# Design review: a minibinder against RlmB

Target sequence: MKLSKLYGLHSVQAALDYSPGKIQQAWLDSGRQDKRLNQLSEDLLALGITPEKVDKKRLDRLADGSNHQGIVIAVEMPGELTEHELKTAVENLNEPALFLVLDNIQDPHNLGACLRTADATRVHGVIITKDKATGITPTVCKVASGAAETVPVYQVTNLSRTLRWLKDEGLWIIGAAGETADVLYKTDFTVPMALVMGAEGTGLRRLTKDHCDMLVAVPMLGQVDSLNVSVATGVLLYEVLRQRHYR

Starting binder sequence: DIAAKYGLTERQVEMARRSIRWILEKYREDDGAEFRDVEEMEAFMRERGFKLTPFRRDVLEEVLAE

The predicted pose of the binder on its target:
Amino acid sequence: MKLSKLYGLHSVQAALDYSPGKIQQAWLDSGRQDKRLNQLSEDLLALGITPEKVDKKRLDRLADGSNHQGIVIAVEMPGELTEHELKTAVENLNEPALFLVLDNIQDPHNLGACLRTADATRVHGVIITKDKATGITPTVCKVASGAAETVPVYQVTNLSRTLRWLKDEGLWIIGAAGETADVLYKTDFTVPMALVMGAEGTGLRRLTKDHCDMLVAVPMLGQVDSLNVSVATGVLLYEVLRQRHYR
Amino acid sequence: DIAAKYGLTERQVEMARRSIRWILEKYREDDGAEFRDVEEMEAFMRERGFKLTPFRRDVLEEVLAE
Repeated sequence: MKLSKLYGLHSVQAALDYSPGKIQQAWLDSGRQDKRLNQLSEDLLALGITPEKVDKKRLDRLADGSNHQGIVIAVEMPGELTEHELKTAVENLNEPALFLVLDNIQDPHNLGACLRTADATRVHGVIITKDKATGITPTVCKVASGAAETVPVYQVTNLSRTLRWLKDEGLWIIGAAGETADVLYKTDFTVPMALVMGAEGTGLRRLTKDHCDMLVAVPMLGQVDSLNVSVATGVLLYEVLRQRHYR
Repeated sequence: DIAAKYGLTERQVEMARRSIRWILEKYREDDGAEFRDVEEMEAFMRERGFKLTPFRRDVLEEVLAE
């Protein structure tokens, strides 16, 4: 657990809804008088948190230049780990690696569900992208049902560079794709590997596919041509688990 | 010499050796498979959708000679 800054009306409301007991501190724009900020202030006061009134410059610094909409809070949450920590973790593994890579997953419900599945299937770590992706938020923690505290989550800035490094470390990069990919049940998941799941709706980008040693698909026998990414992750990770431990 | 050929560190080549050994052990345990040479394992892996890169093939040849 570490102290993380959350900012903006939506993120603060989510913390109040899902992690009220984890909120440690709050700051409000002294120059704003609107009903939504007043309601958030009242909700924080009800929890025993007295927001500090500060000027916009201080909020800008607290939010590290992000759009804070007049409010910042500090919340105890699991933090994302660094690329250096990822490298250390991979180098120190003494068993066939299993990493889950989430390329541009933006919906916190999908990340939370993937973390829950990763915990259940003993994934060694989850790798997320910094840009165009959700991070660990109160919503993610709620959906993950404790998995955000047990599963290491690594945040990387250049996914292609990370995938290339993983290959150099002896991992096989296996991407989930719906087109011309091999059926997952014919794929050997006992190799040291990273499973790569693409963005909701768009799937894996061409550049990401180019780093994959192979592509796999969940069979689709009906009219629907894809599954929700968290459901597909569940199907794939449980087949990995079956091959490694129940075969 | 594999490290120099592919521009990798000795540690990265050792990680690849460990990966290949784990795969061979798993194939022996689960499928009863033993491989006399690289060509046999490469064919076995290709049936499962994997292709060996030149680097991985060189590492496999080295491990099988052990």

The target is RlmB, the 23S rRNA (guanosine-2'-O-)-methyltransferase from Pseudomonadota. The site runs from V90 to P96, past a helix end and loop at D168 to L171, to the strand residues W172 and M214 and the neighbouring loop from T187 to P192. The 66-residue binder meets it mainly with helix 2 and the loop between helices 3 and 4. Residues numbered 90 and above belong to the target, and all lower numbers to the binder.

Every structure here, and every verdict on whether a mutation helps, hurts or changes nothing, comes from computation rather than measurement. Each variant is built on the working design, the best so far, and compared with it.

## Helix 2 beside the target's E169 and G170

M15K replaces a methionine that lies against the target's E169. As long as it is included, the binder is predicted to underperform the working design. No reliable placement emerges for the variant. Lysine might seem a natural partner for glutamate, but methionine's nonpolar contact is probably worth more here.

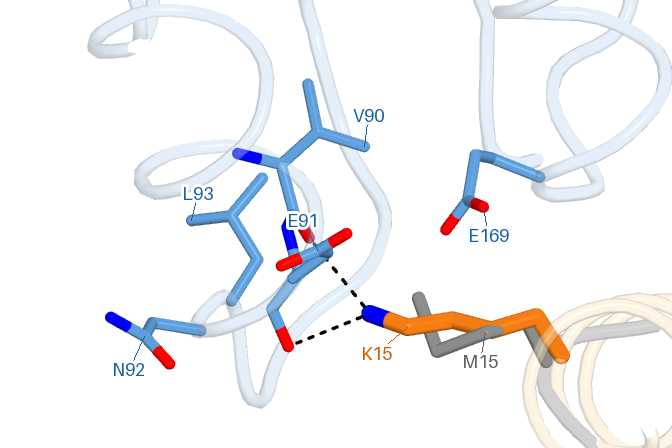
M15K near the target's E91 and E169, with the old side chain gray, the new one orange and target residues blue. Here and below, any dashes link polar atoms that lie close in one sampled model; the text goes by what most predictions agree on, which may be fewer bonds.

The next variant combines S19M, W22F and F55A. S19 hydrogen-bonds to the backbone of the target's G170 and touches P192, W22 covers N94 to P96 and P192, and F55 has no consistent contact. Predicted binding after these mutations is far weaker, and the binder's position becomes uncertain. Methionine cannot make serine's hydrogen bond and phenylalanine covers less than tryptophan, but this variant cannot apportion the blame.

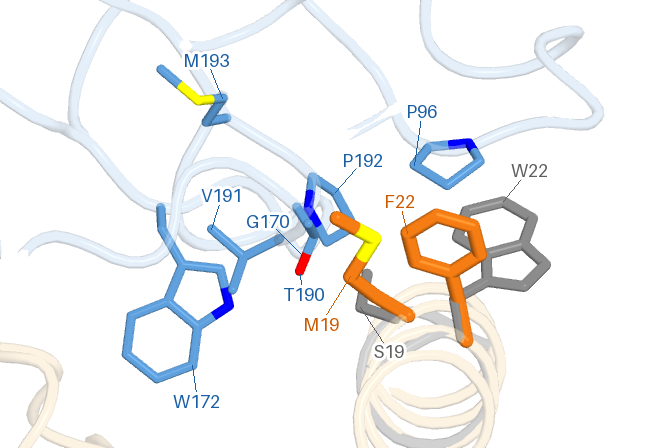
W22F and S19M laid onto the earlier design's pose, near the target's P96, G170 and P192.

S19N changes that same serine, next to G170 and P192, on its own. Against the target, the variant is predicted to perform far better than the working design. N19 keeps both neighbours and hydrogen-bonds to the backbone of E169 instead. R18 gains hydrogen bonds to the backbone of V90 and E91, and M15 now reaches E91. The longer polar side chain seems to seat the whole helix better. S19N is carried forward.

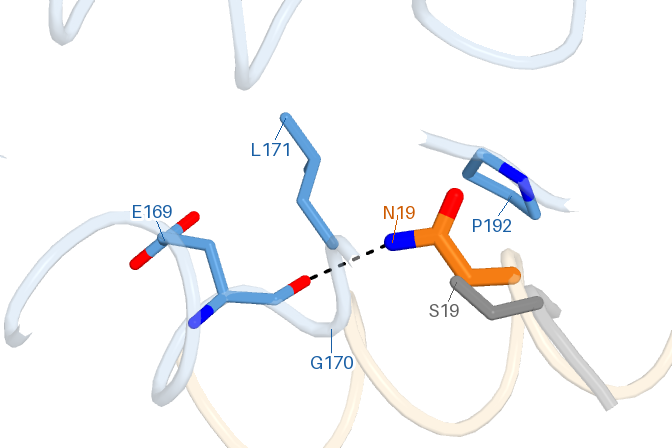
S19N with the target's E169, G170, L171 and P192.

## Around the target's W172

K51P alters a loop lysine that only grazes the target's W172. According to the structural model, it decreases binding. The proline remains at the fringe of W172, while R48 loses its contact with D188. Stiffening the loop in this setting may displace its neighbours without adding anything.

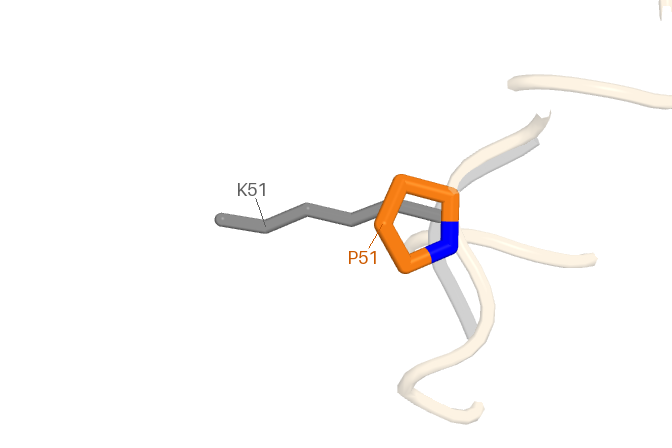
K51P, with no target residue close enough to be drawn.

I23V trims a helix 2 side chain that rests on the target's W172, V191 and P192. With it included, the binder is expected to outbind the working design. Valine keeps those contacts, and A16 gains a backbone hydrogen bond with E169. Losing one carbon probably lets the helix settle closer while the hydrophobic patch stays covered. I23V joins the working design.

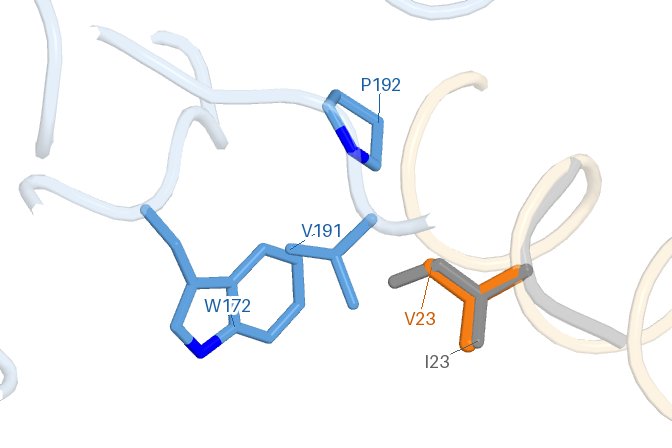
I23V against the target's W172, V191 and P192.

R11I, R18D and F50L come together. R11 forms a salt bridge with the target's E91, R18 hydrogen-bonds to the backbone of E91 and L93, and F50 lies across W172, I174, D188, V191 and M214. Binding after the change is computed to be much weaker. I11 merely touches E91, D18 has no lasting contact, and L50 leaves W172 and I174, despite a new salt bridge from D31 to R247. Aspartate cannot donate arginine's hydrogen bonds and faces an acidic stretch, making R18D a plausible but unisolated cause.

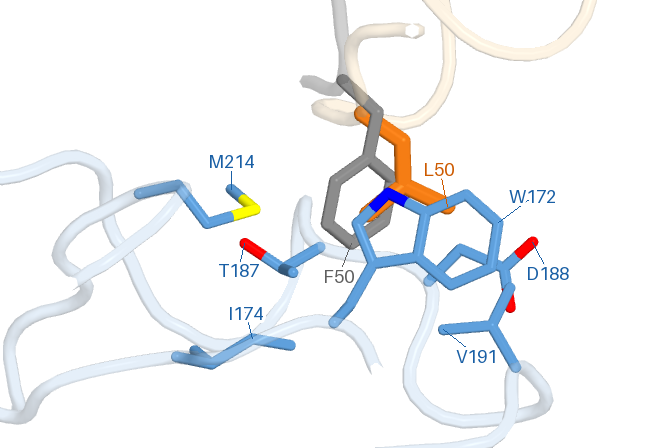
F50L among the target's W172, I174, D188, V191 and M214.

## The middle of helix 2

N19M replaces the asparagine that bonds to the backbone of the target's E169 and sits against G170 and P192. The variant is predicted to perform far worse than the working design, and the model finds no convincing way to dock it. As with the earlier variant containing M19, a long nonpolar side chain probably crowds this spot and leaves the target's backbone without its partner.

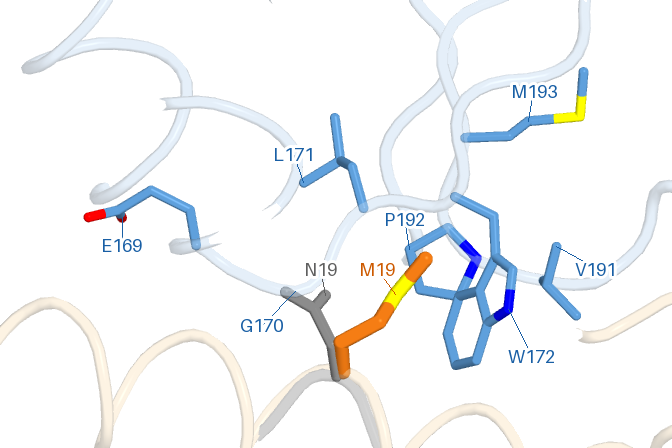
N19M laid onto the earlier design's pose, near the target's E169, G170 and P192.

W22K removes the ring that spreads over the target's N94, E95 and P96. According to the model, it sharply decreases binding, again leaving the binder's placement unresolved. A positive charge near E95 apparently cannot replace a broad, flat surface against this loop.

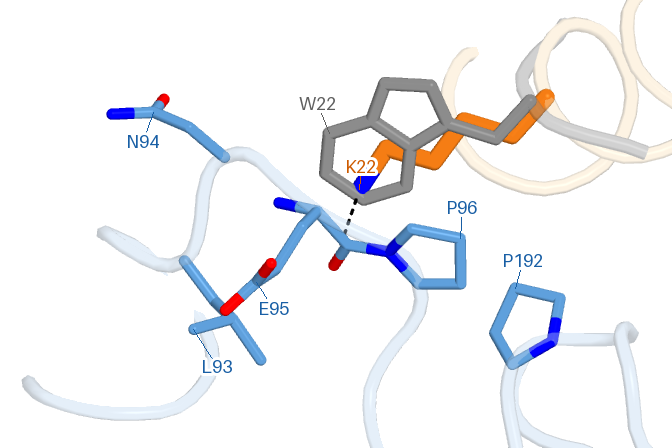
W22K beside the target's L93 to P96 and P192.

K26V shortens a lysine that touches the target's T190 and hydrogen-bonds to the backbone of R244. With this mutation, the binder is expected to track the working design closely. Valine keeps T190 and gives up the hydrogen bond, which suggests that the bond contributes little. K26 stays.

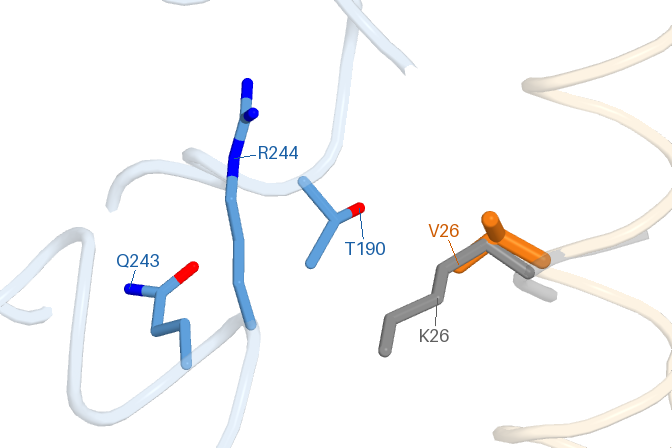
K26V with the target's T190, Q243 and R244.

## Helices 2, 3 and 4 and the loop at position 50

K26P, M45S and L52N change that lysine beside T190 and R244, a methionine resting on the target's W172, and a leucine that just brushes W172. Predicted binding afterwards is far weaker. The binder shifts: N52 hydrogen-bonds to W172 and D213, but P26 and S45 scarcely reach the target, L8 leaves D168, and M15 and A16 leave E169. Proline may distort helix 2, although the three effects cannot be separated.

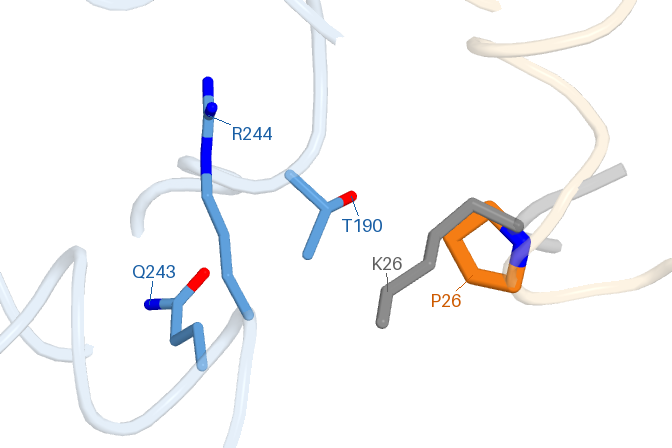
K26P near the target's T190, Q243 and R244.

N19S, F44Y and R56H follow. N19 bonds to the target's E169 backbone and F44 makes no regular contact. R56 bonds to the L171 backbone, lies on W172 and forms a salt bridge with D213. This variant is predicted to perform far worse than the working design. S19 returns to the G170 backbone, A16 and R18 lose hydrogen bonds to E169 and E91, and H56 retains only W172. Undoing S19N probably explains part of the drop, and histidine's shorter reach may add to it.

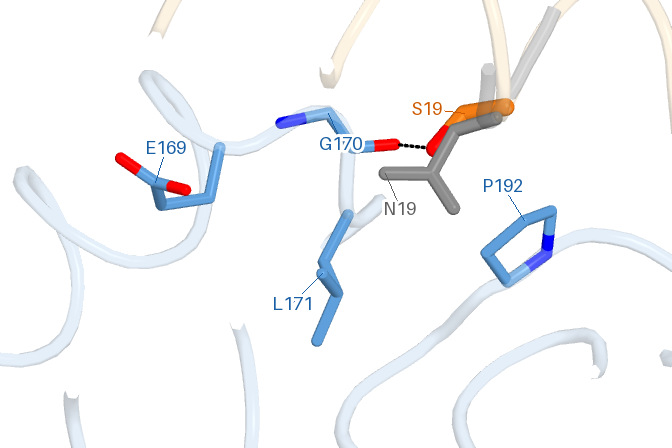
N19S with the target's E169, G170, L171 and P192.

F50L, K51P and R56K are combined next. F50 spans the target's patch from W172 to M214, K51 currently has no stable contact, and R56 engages L171, W172 and D213. According to the structural model, the combination increases binding. L50 covers W172, D188 and V191, while P51 makes a backbone hydrogen bond to W172 and rests on D213 and M214. K56 gives up the salt bridge but bonds to the backbone of K167 and L171, and I20 and L52 close onto W172.

Since K51P alone scored against an earlier design as a loss, context appears to matter: the smaller residue at 50 may let the stiffened loop move in. No single mutation can be credited, and all three enter the working design.

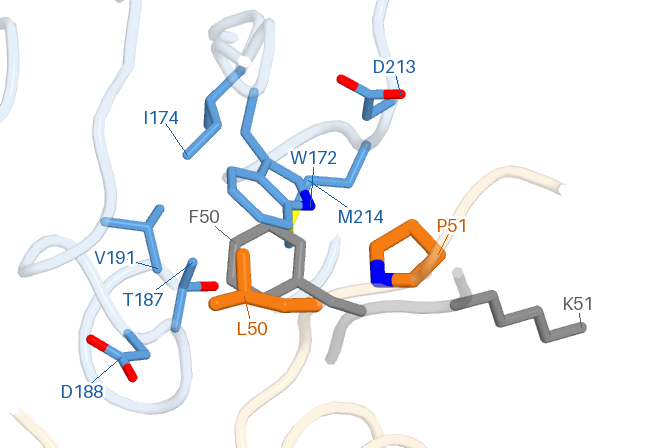
F50L and K51P near the target's W172, D188, V191, D213 and M214.

Q12Y, V23L and L50R alter a glutamine that skims the target's W165, D168 and E169, and two residues covering W172 and V191, with L50 also touching D188. As long as they are included, the binder is predicted to fall far short of the working design. It has no dependable placement. Extra bulk and a charge on the hydrophobic patch are likely problems, though Q12Y may contribute.

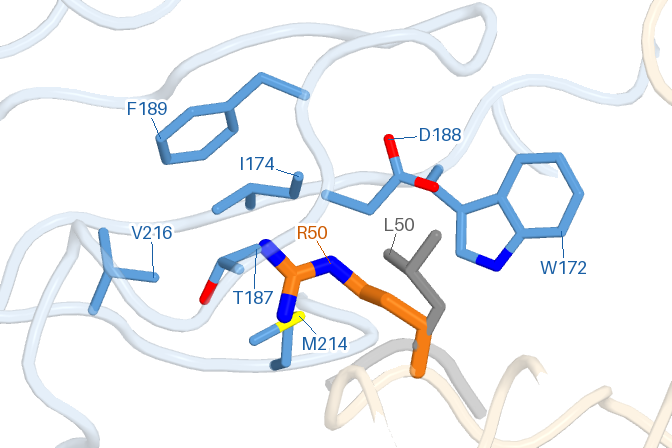
L50R laid onto the earlier design's pose, near the target's W172, I174, D188 and M214.

## The hydrophobic patch and its flanks

R11K, W22L and L50K change the salt-bridge partner of the target's E91, the ring over N94 to P96, and the leucine on W172, D188 and V191. Computed binding after these mutations is far weaker. K11 touches E91 without a salt bridge, L22 keeps the same neighbours, and K50 adds M214 and a bond to the D188 backbone. However, I20 leaves W172 and P51 leaves D213. A smaller surface at 22 and a partly buried charge at 50 could both be costly.

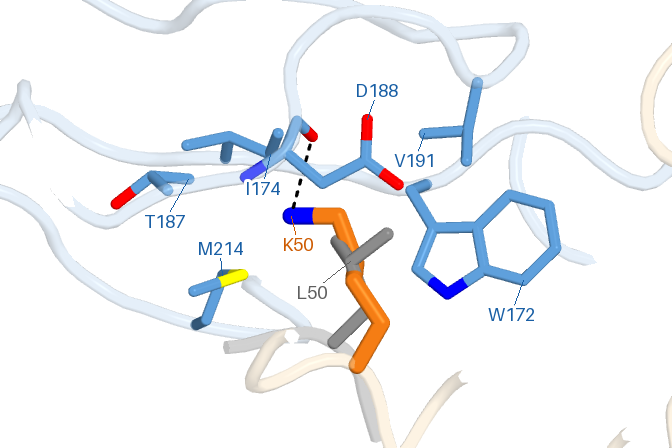
L50K among the target's W172, I174, D188, V191 and M214.

V23L alone enlarges the valine on the target's W172 and V191. The variant is predicted to perform worse than the working design. Leucine touches the same residues, so the contacts do not explain the loss. Valine's advantage over both leucine and isoleucine suggests that space is tight.

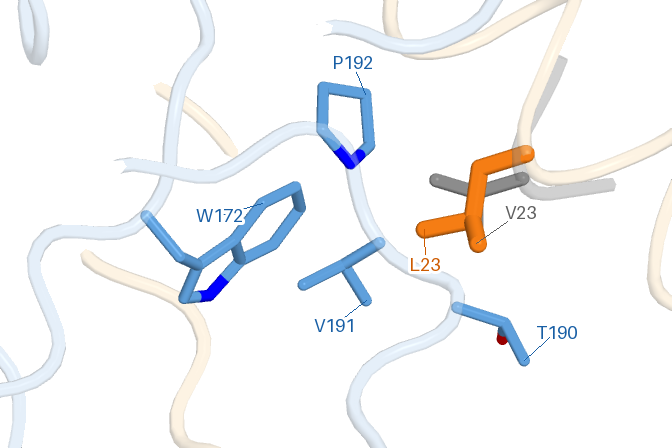
V23L with the target's W172, T190, V191 and P192.

K26Y puts an aromatic ring in place of the lysine, which now touches only the target's T190. According to the model, it leaves binding about the same. Tyrosine keeps T190 and adds hydrogen bonds to R247 and the Q243 backbone. These probably compete with water at the interface's edge, and K26 is retained.

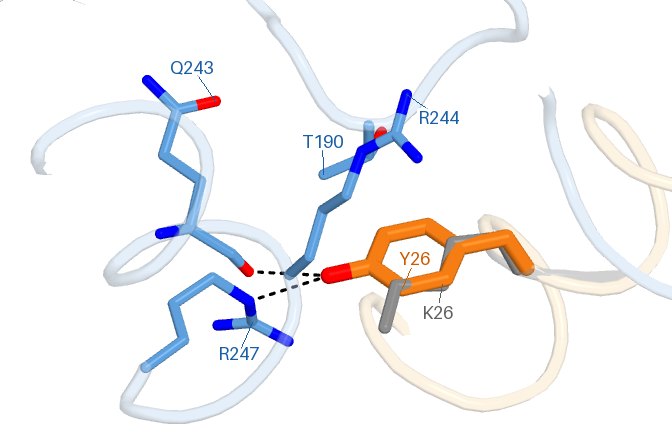
K26Y near the target's T190, Q243, R244 and R247.

R11K alone keeps the charge of the arginine paired with the target's E91. With it, the binder is expected to track the working design closely. Lysine touches E91 without the salt bridge, so that pairing seems dispensable, and the earlier loss with W22L and L50K more likely came from those two. R11 stays.

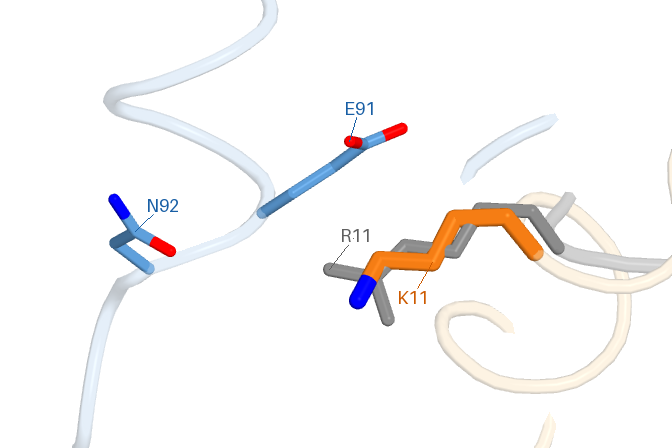
R11K beside the target's E91 and N92.

R11W, Y27S and L50W replace that E91 partner, a tyrosine that touches and hydrogen-bonds to the target's D188, and the leucine on W172, D188 and V191. Predicted binding after them is far weaker. W11 hydrogen-bonds to E91 and W50 extends to I174 and T187, but S27 loses D188 and I20 leaves W172. The missing tyrosine or an oversized ring at 50 may outweigh the added contacts.

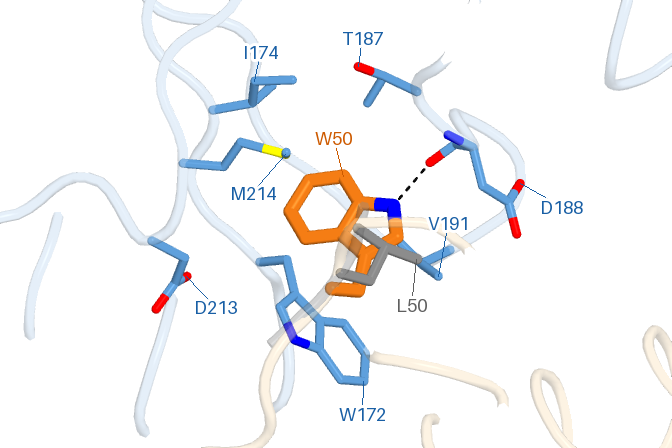
L50W among the target's W172, I174, T187, D188 and V191.

## What the target wants

The best design carries S19N, I23V, F50L, K51P and R56K. It is predicted to bind far better than the start, with a confidently modelled interface.

Final binder sequence: DIAAKYGLTERQVEMARRNIRWVLEKYREDDGAEFRDVEEMEAFMRERGLPLTPFKRDVLEEVLAE

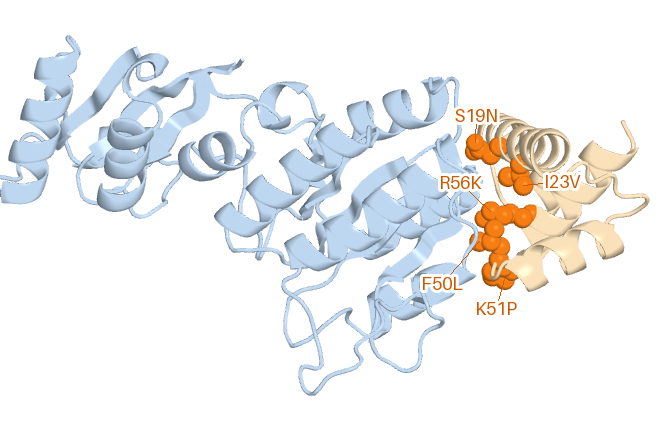
The final complex, with the target pale blue, the binder pale orange and side chains that differ from the start as orange spheres.

The predictions favor a binder that hydrogen-bonds to the target's backbone and covers W172 and V191 with compact nonpolar side chains. The clearest preferences are asparagine at 19 for the E169 backbone, tryptophan at 22 over N94 to P96, valine at 23 on the hydrophobic patch, and methionine over lysine at 15. L50, P51 and K56 are favored as a set. R18, bonding to the backbone of V90, E91 and L93, and Y27, bonding to D188, look worth keeping, though neither was changed alone.

Position 11 tolerates lysine, and position 26 valine or tyrosine, without predicted gain. The predictions argue against methionine at 19, lysine at 15 or 22, and anything larger than valine at 23. On the weaker evidence of combined mutations, they also disfavor proline within helix 2, aspartate at 18, and a charge or tryptophan at 50.